The target was small ubiquitin-related modifier (SUMO).

Target sequence: MSDHEAKPSTEDLGGKKEGEYIKLKVIGQDSSEIHFKMKMTTHLKKLKESYSQRQGVPMNSLRFLFEGQRIADNHTPKELGMEEEDVIEVYQEQTGGHSMI

Starting nanobody, numbered sequentially along the chain: QLQLVESGGGLVQAGGSLRLSCTASGSISYEGWFRQGPGKEREFVASIWVESGDTYYADSVKGRFTISRDNAKNTLYLQMNSLKSEDTAVYYCAAKSKDPLLQRYKHWGKGTRVTVSS

All structures and binding changes here were computed rather than measured, and reflect how a structure prediction model judged each variant's interface.

## Step 1: R104Y

Predicted affinity fell sharply with the binder swap R104Y. The arginine had formed a salt bridge with target D86 and a hydrogen bond to the backbone of target E84. Tyrosine cannot pair charges with this acidic loop, which may be why the variant had no reliable pose. The starting design remained the template, the best so far and the basis for further swaps.

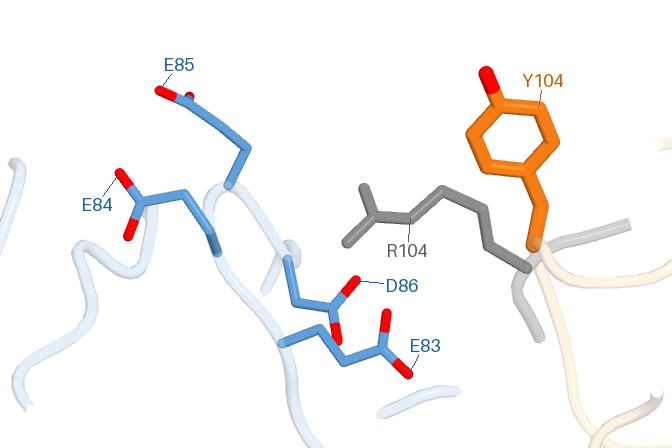
R104Y near target E83, E84, E85 and D86, with the old side chain gray, the new one orange and target residues blue. These views use one predicted model apiece and draw its polar contacts as dashes; some don't hold up in repeat predictions, and the text doesn't count them.

## Step 2: K96V

K96V caused a large fall in predicted affinity. The lysine had bridged to target E83 and D86 and hydrogen-bonded to the target's G81 backbone. Short, nonpolar valine can do neither, and the binder could no longer be placed with confidence.

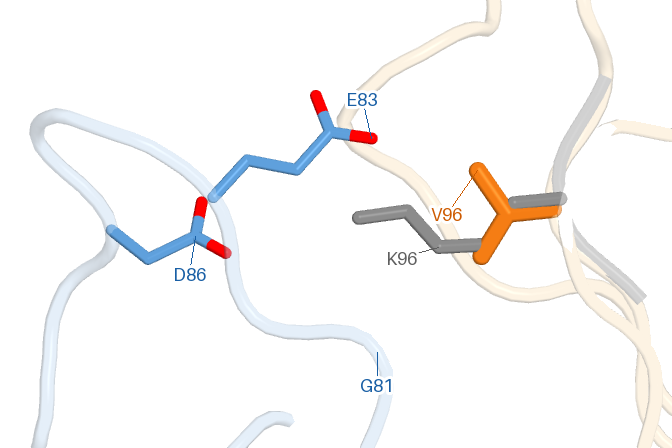
K96V beside target G81, E83 and D86.

## Step 3: Y30M

With Y30M, predicted affinity dropped steeply. Y30 had lain against target E79, L80 and G81, where a helix gives way to a loop, and hydrogen-bonded to the E79 backbone. Methionine gave no dependable pose, perhaps because it lacks both the flat ring and the hydroxyl.

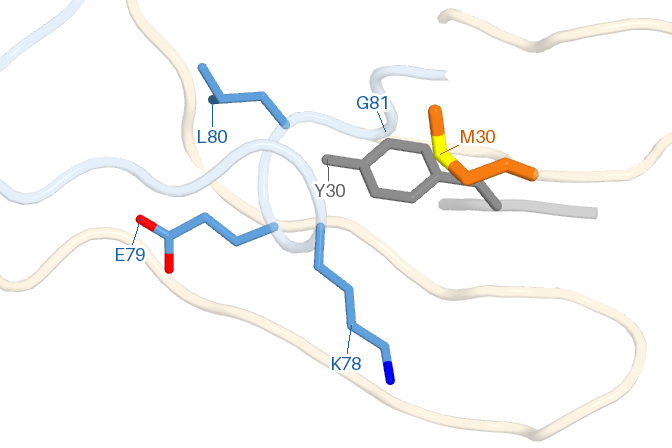
Y30M beside target K78, E79, L80 and G81.

## Step 4: W49I and R104H

Together, W49I and R104H lowered predicted affinity greatly. W49 had covered target M40, K78 and G81 and hydrogen-bonded to the K78 backbone, while R104 had held the acidic loop. Isoleucine has no side-chain donor, and histidine is shorter than arginine and mostly neutral. The complex became uncertain, and either swap could have been responsible.

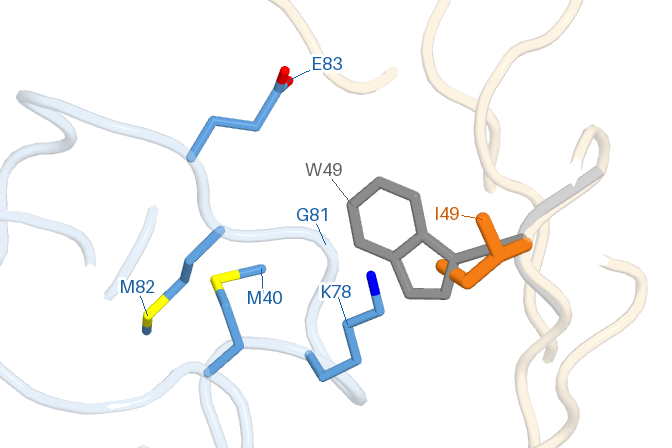
W49I laid onto the earlier design's pose, with target M40, K78, G81, M82 and E83.

## Step 5: K96R and K106L

Predicted affinity rose when K96R was paired with K106L. R96 kept the lysine's bonds to target G81, E83 and D86 and also rested against E83, as its broad, flat end group allows. L106 gave up a salt bridge with target E67 and a hydrogen bond to the target's L80 backbone, but kept its own backbone bond to E67 and packed against target F66 and E67.

Elsewhere, binder Y30 gained a hydrogen bond to the L80 backbone, and binder R104 lost its bridge to D86. Neither swap could be credited alone, and both entered the template.

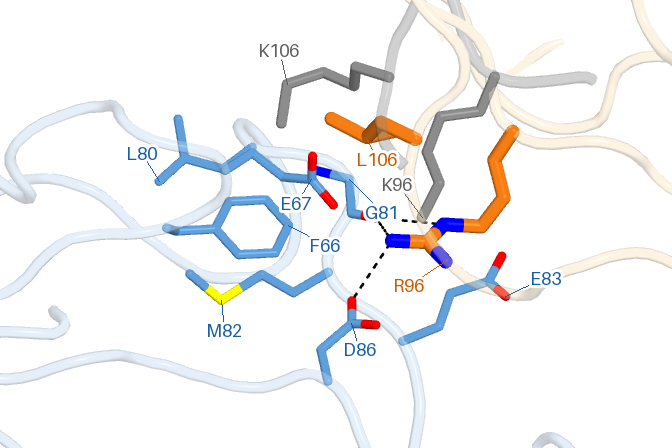
K96R and K106L with target F66, E67, L80, G81, E83 and D86.

## Step 6: R104M

R104M left predicted affinity about level. In this template R104 only grazed target D86, and methionine did the same. The contrast with step 1 suggests that the arginine mattered when it was engaged with the loop, although the replacements also differed. The template kept R104.

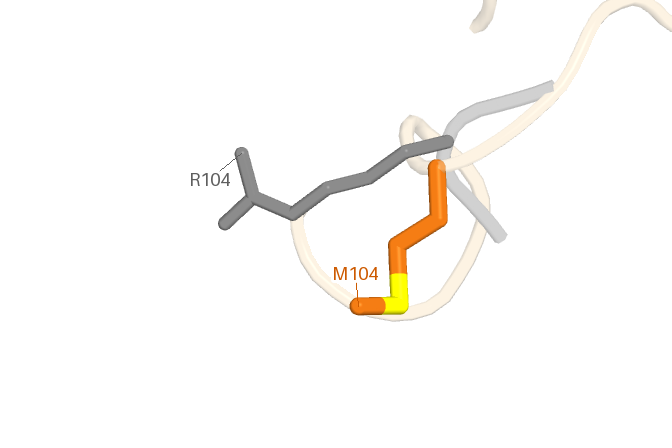
R104M, with no target residue near enough to be drawn.

## Step 7: Y30P and P100L

The pair Y30P and P100L sent predicted affinity far down. Proline could not reproduce the tyrosine's hydrogen bonds to the target's E79 and L80 backbones, or its broad packing surface, and no clear binding mode emerged. Binder P100 had made no lasting target contact, so Y30P was the likelier cause, though either swap could have reshaped a binder loop.

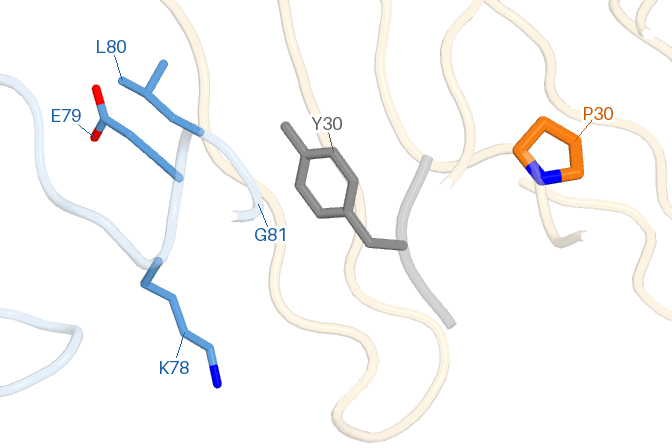
Y30P laid onto the earlier design's pose, with target K78 through G81.

## Step 8: Y30R and P100I

Predicted affinity fell heavily with Y30R and P100I. The tyrosine's fit against target E79 through G81 gave way to an unresolved pose. Arginine's charge might seem suited to an acidic target, but it probably made a poor substitute for the ring. An effect of P100I could not be excluded.

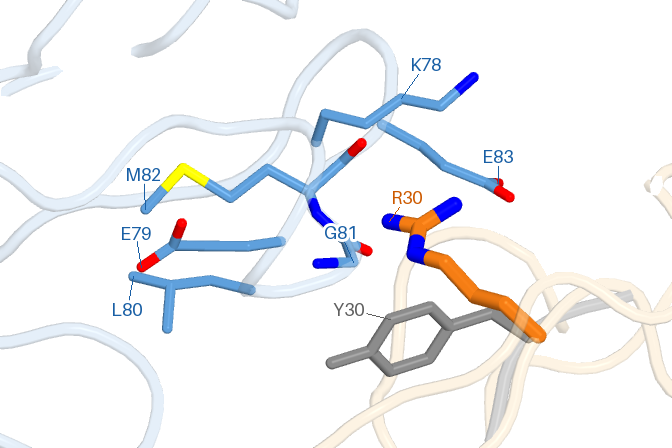
Y30R laid onto the earlier design's pose, with target K78 through E83.

## Step 9: R96D

R96D brought a steep fall in predicted affinity. It put a negative charge where arginine had paired with target E83 and D86, probably turning attraction into repulsion. The variant had no trustworthy pose.

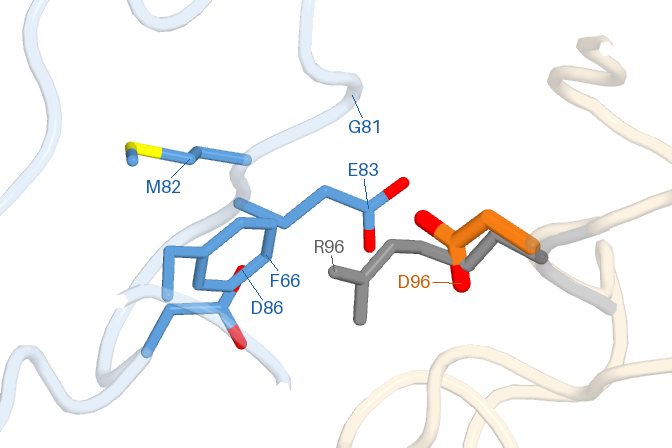
R96D laid onto the earlier design's pose, with target F66, G81, M82, E83 and D86.

## Step 10: L106Y

L106Y raised predicted affinity. Tyrosine preserved the leucine's packing against target F66 and E67 and the backbone bond to E67, and added a hydrogen bond to the target's L80 backbone. Offering both a nonpolar face and a polar tip apparently outweighed two losses elsewhere: binder Y30's bond to L80 and binder R96's bridge to target E83. Y106 joined the template.

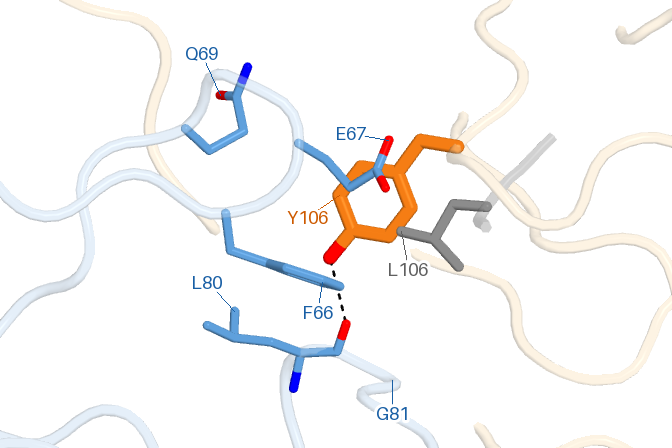
L106Y with target F66, E67, Q69, L80 and G81.

## Step 11: Y105G

With Y105G, predicted affinity rose. Both residues merely brushed target E67, so the local contacts did not explain the gain. However, binder R96 recovered its salt bridge with target E83, and binder R104 its hydrogen bond to the target's E84 backbone. Glycine's flexibility may have let the binder loop settle more favorably. G105 was carried forward.

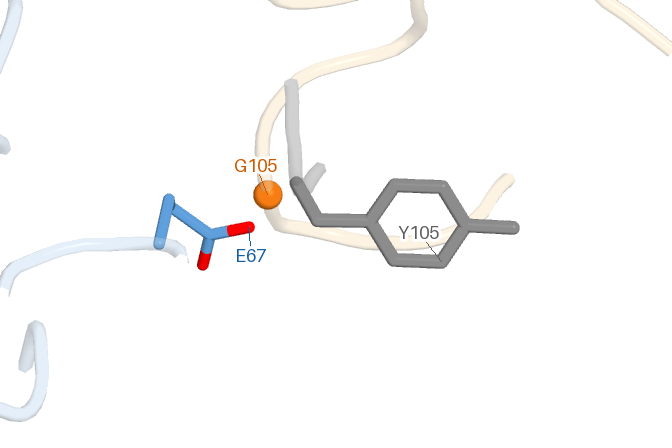
Y105G beside target E67.

## Step 12: R96K and Y106K

Restoring both starting lysines, through R96K and Y106K, cut predicted affinity sharply. K96 kept the polar bonds to target G81, E83 and D86 but lacked the packing against E83. K106 kept its position's hydrogen bonds and traded packing against target F66 and E67 for a salt bridge with E67. As in step 5, packing seemed to add something that charge alone did not, though the two positions were not separated.

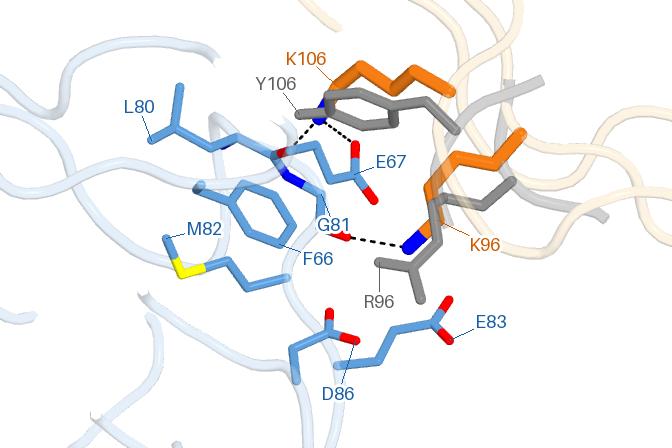
R96K and Y106K with target F66, E67, L80, G81, E83 and D86.

## Step 13: D54E

Predicted affinity was essentially unchanged by D54E. Either acid formed a salt bridge with target K78, whose flexible side chain could presumably accommodate the extra length. D54 stayed in the template.

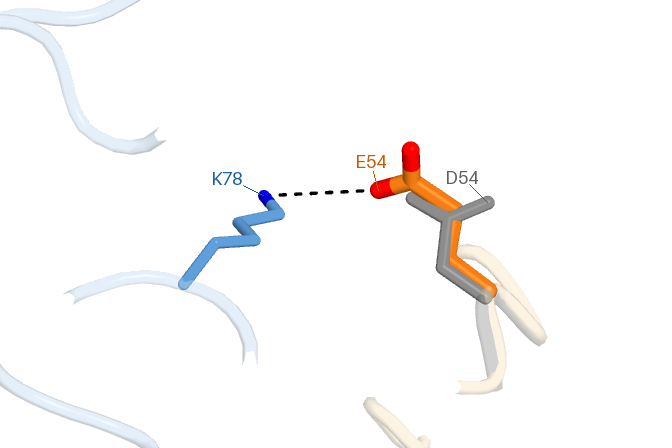
D54E beside target K78.

## Step 14: Y30N

A large drop in predicted affinity followed Y30N. Asparagine still touched target G81 and made new hydrogen bonds to its backbone and to target E83. It lost the packing against target E79 and L80, however, along with the bond to the E79 backbone. The new polar contacts apparently could not replace a ring that reached across the helix end.

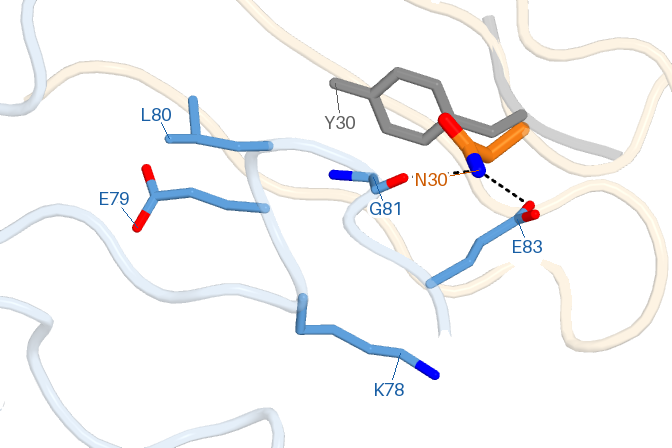
Y30N with target K78, E79, L80, G81 and E83.

## Step 15: R96M

Predicted affinity fell far with R96M. Methionine is long, but it cannot form salt bridges with target E83 and D86 or donate a side-chain hydrogen bond to target G81, and the binder's placement became uncertain. Alongside the valine and aspartate results, this pointed to a need for positive charge at position 96.

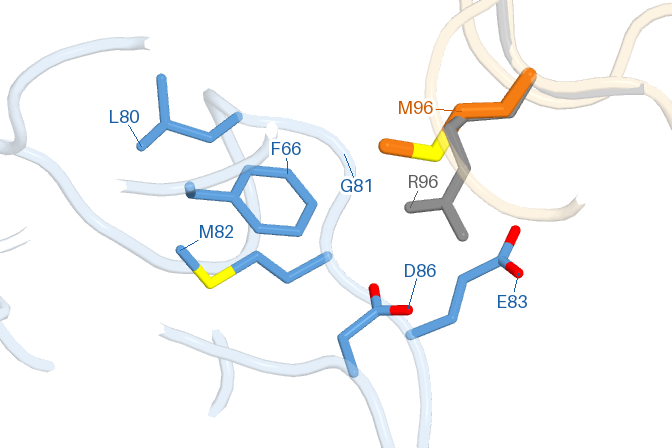
R96M laid onto the earlier design's pose, with target F66, L80, G81, M82, E83 and D86.

## Step 16: R104N and Y106W

Combining R104N with Y106W lowered predicted affinity. N104 made no steady contact where arginine had bonded to target E84 and D86. W106 lay against target F66, E67 and L80 but lost the hydrogen bonds to E67 and L80. Either loss could have caused the fall.

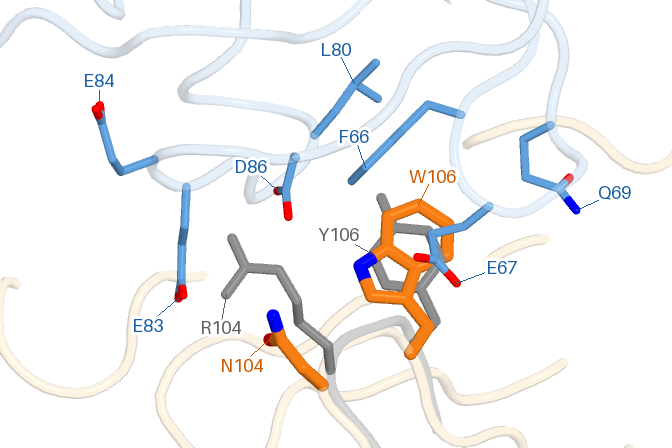
R104N and Y106W with target F66, E67, L80, E84 and D86.

## Step 17: Y56E

Y56E drove predicted affinity steeply down. The tyrosine had rested on K78 and E79 in the target helix, whereas glutamate scarcely reached K78. The lost ring surface, possibly compounded by repulsion from E79, was a plausible cause.

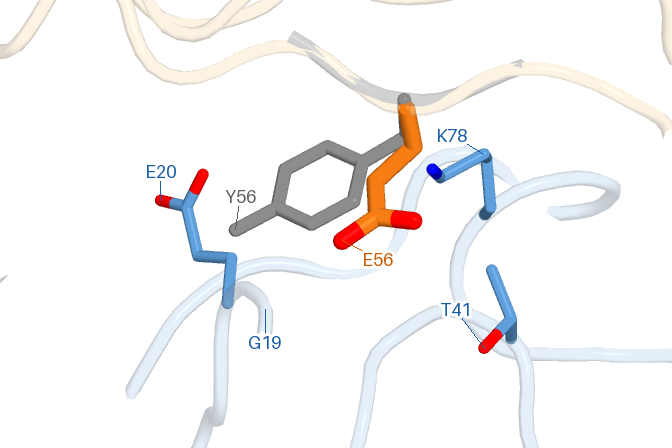
Y56E with the old binder laid onto the new pose, showing target G19, E20, T41 and K78.

## Step 18: R104K and Y106A

Predicted affinity plunged with R104K and Y106A. K104 retained the charge but only skimmed target E84, E85 and D86, without the arginine's bonds. A106 lost the tyrosine's packing and hydrogen bonds, leaving a faint contact with target E67. Two attachment points weakened at once, so their shares in the fall were unknown.

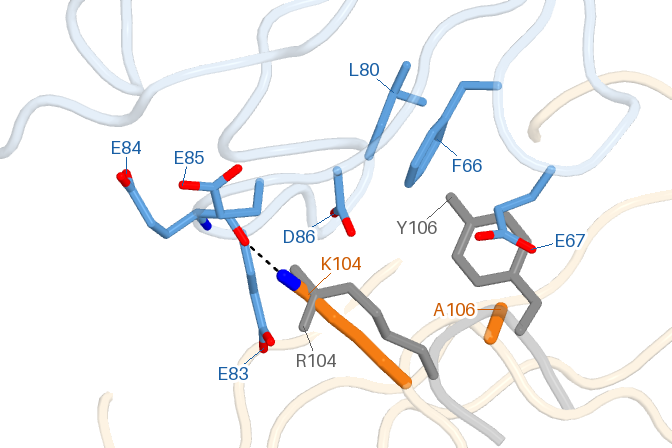
R104K and Y106A with target F66, E67, L80 and E83 through D86.

## The best design and what the target favored

The template from step 11 ranked highest. It differed from the start by K96R, Y105G and K106Y, and had far higher predicted affinity and a confidently modelled interface.

Final sequence: QLQLVESGGGLVQAGGSLRLSCTASGSISYEGWFRQGPGKEREFVASIWVESGDTYYADSVKGRFTISRDNAKNTLYLQMNSLKSEDTAVYYCAARSKDPLLQRGYHWGKGTRVTVSS

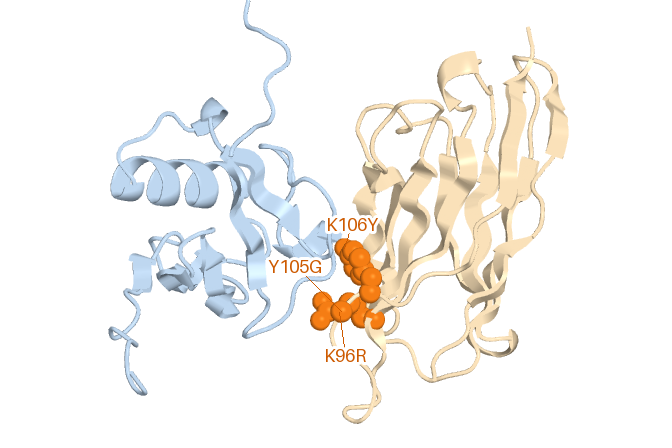
The final complex, with the target pale blue, the binder pale orange and the side chains that differ from the start as orange spheres.

The predictions favored aromatic side chains around the target's helix end, K78 through G81. Binder Y30 and Y56 each tolerated none of the replacements tried, and W49 covered the same region, though it was changed only in a pair. At binder position 106, tyrosine did best, packing against target F66 and E67 while hydrogen-bonding to the target's L80 backbone.

Opposite the target's acidic loop, E83 through D86, they favored positive charge at binder position 96, with arginine in the best designs. Arginine also suited position 104, although methionine matched it in a template where it was hardly engaged. Glycine was preferred to tyrosine at 105, and either acid served at 54, facing target K78.

The swaps to avoid, by these predictions, were neutral or acidic residues at 96, loss of the tyrosine at 30 or 56, and a return to lysine at both 96 and 106.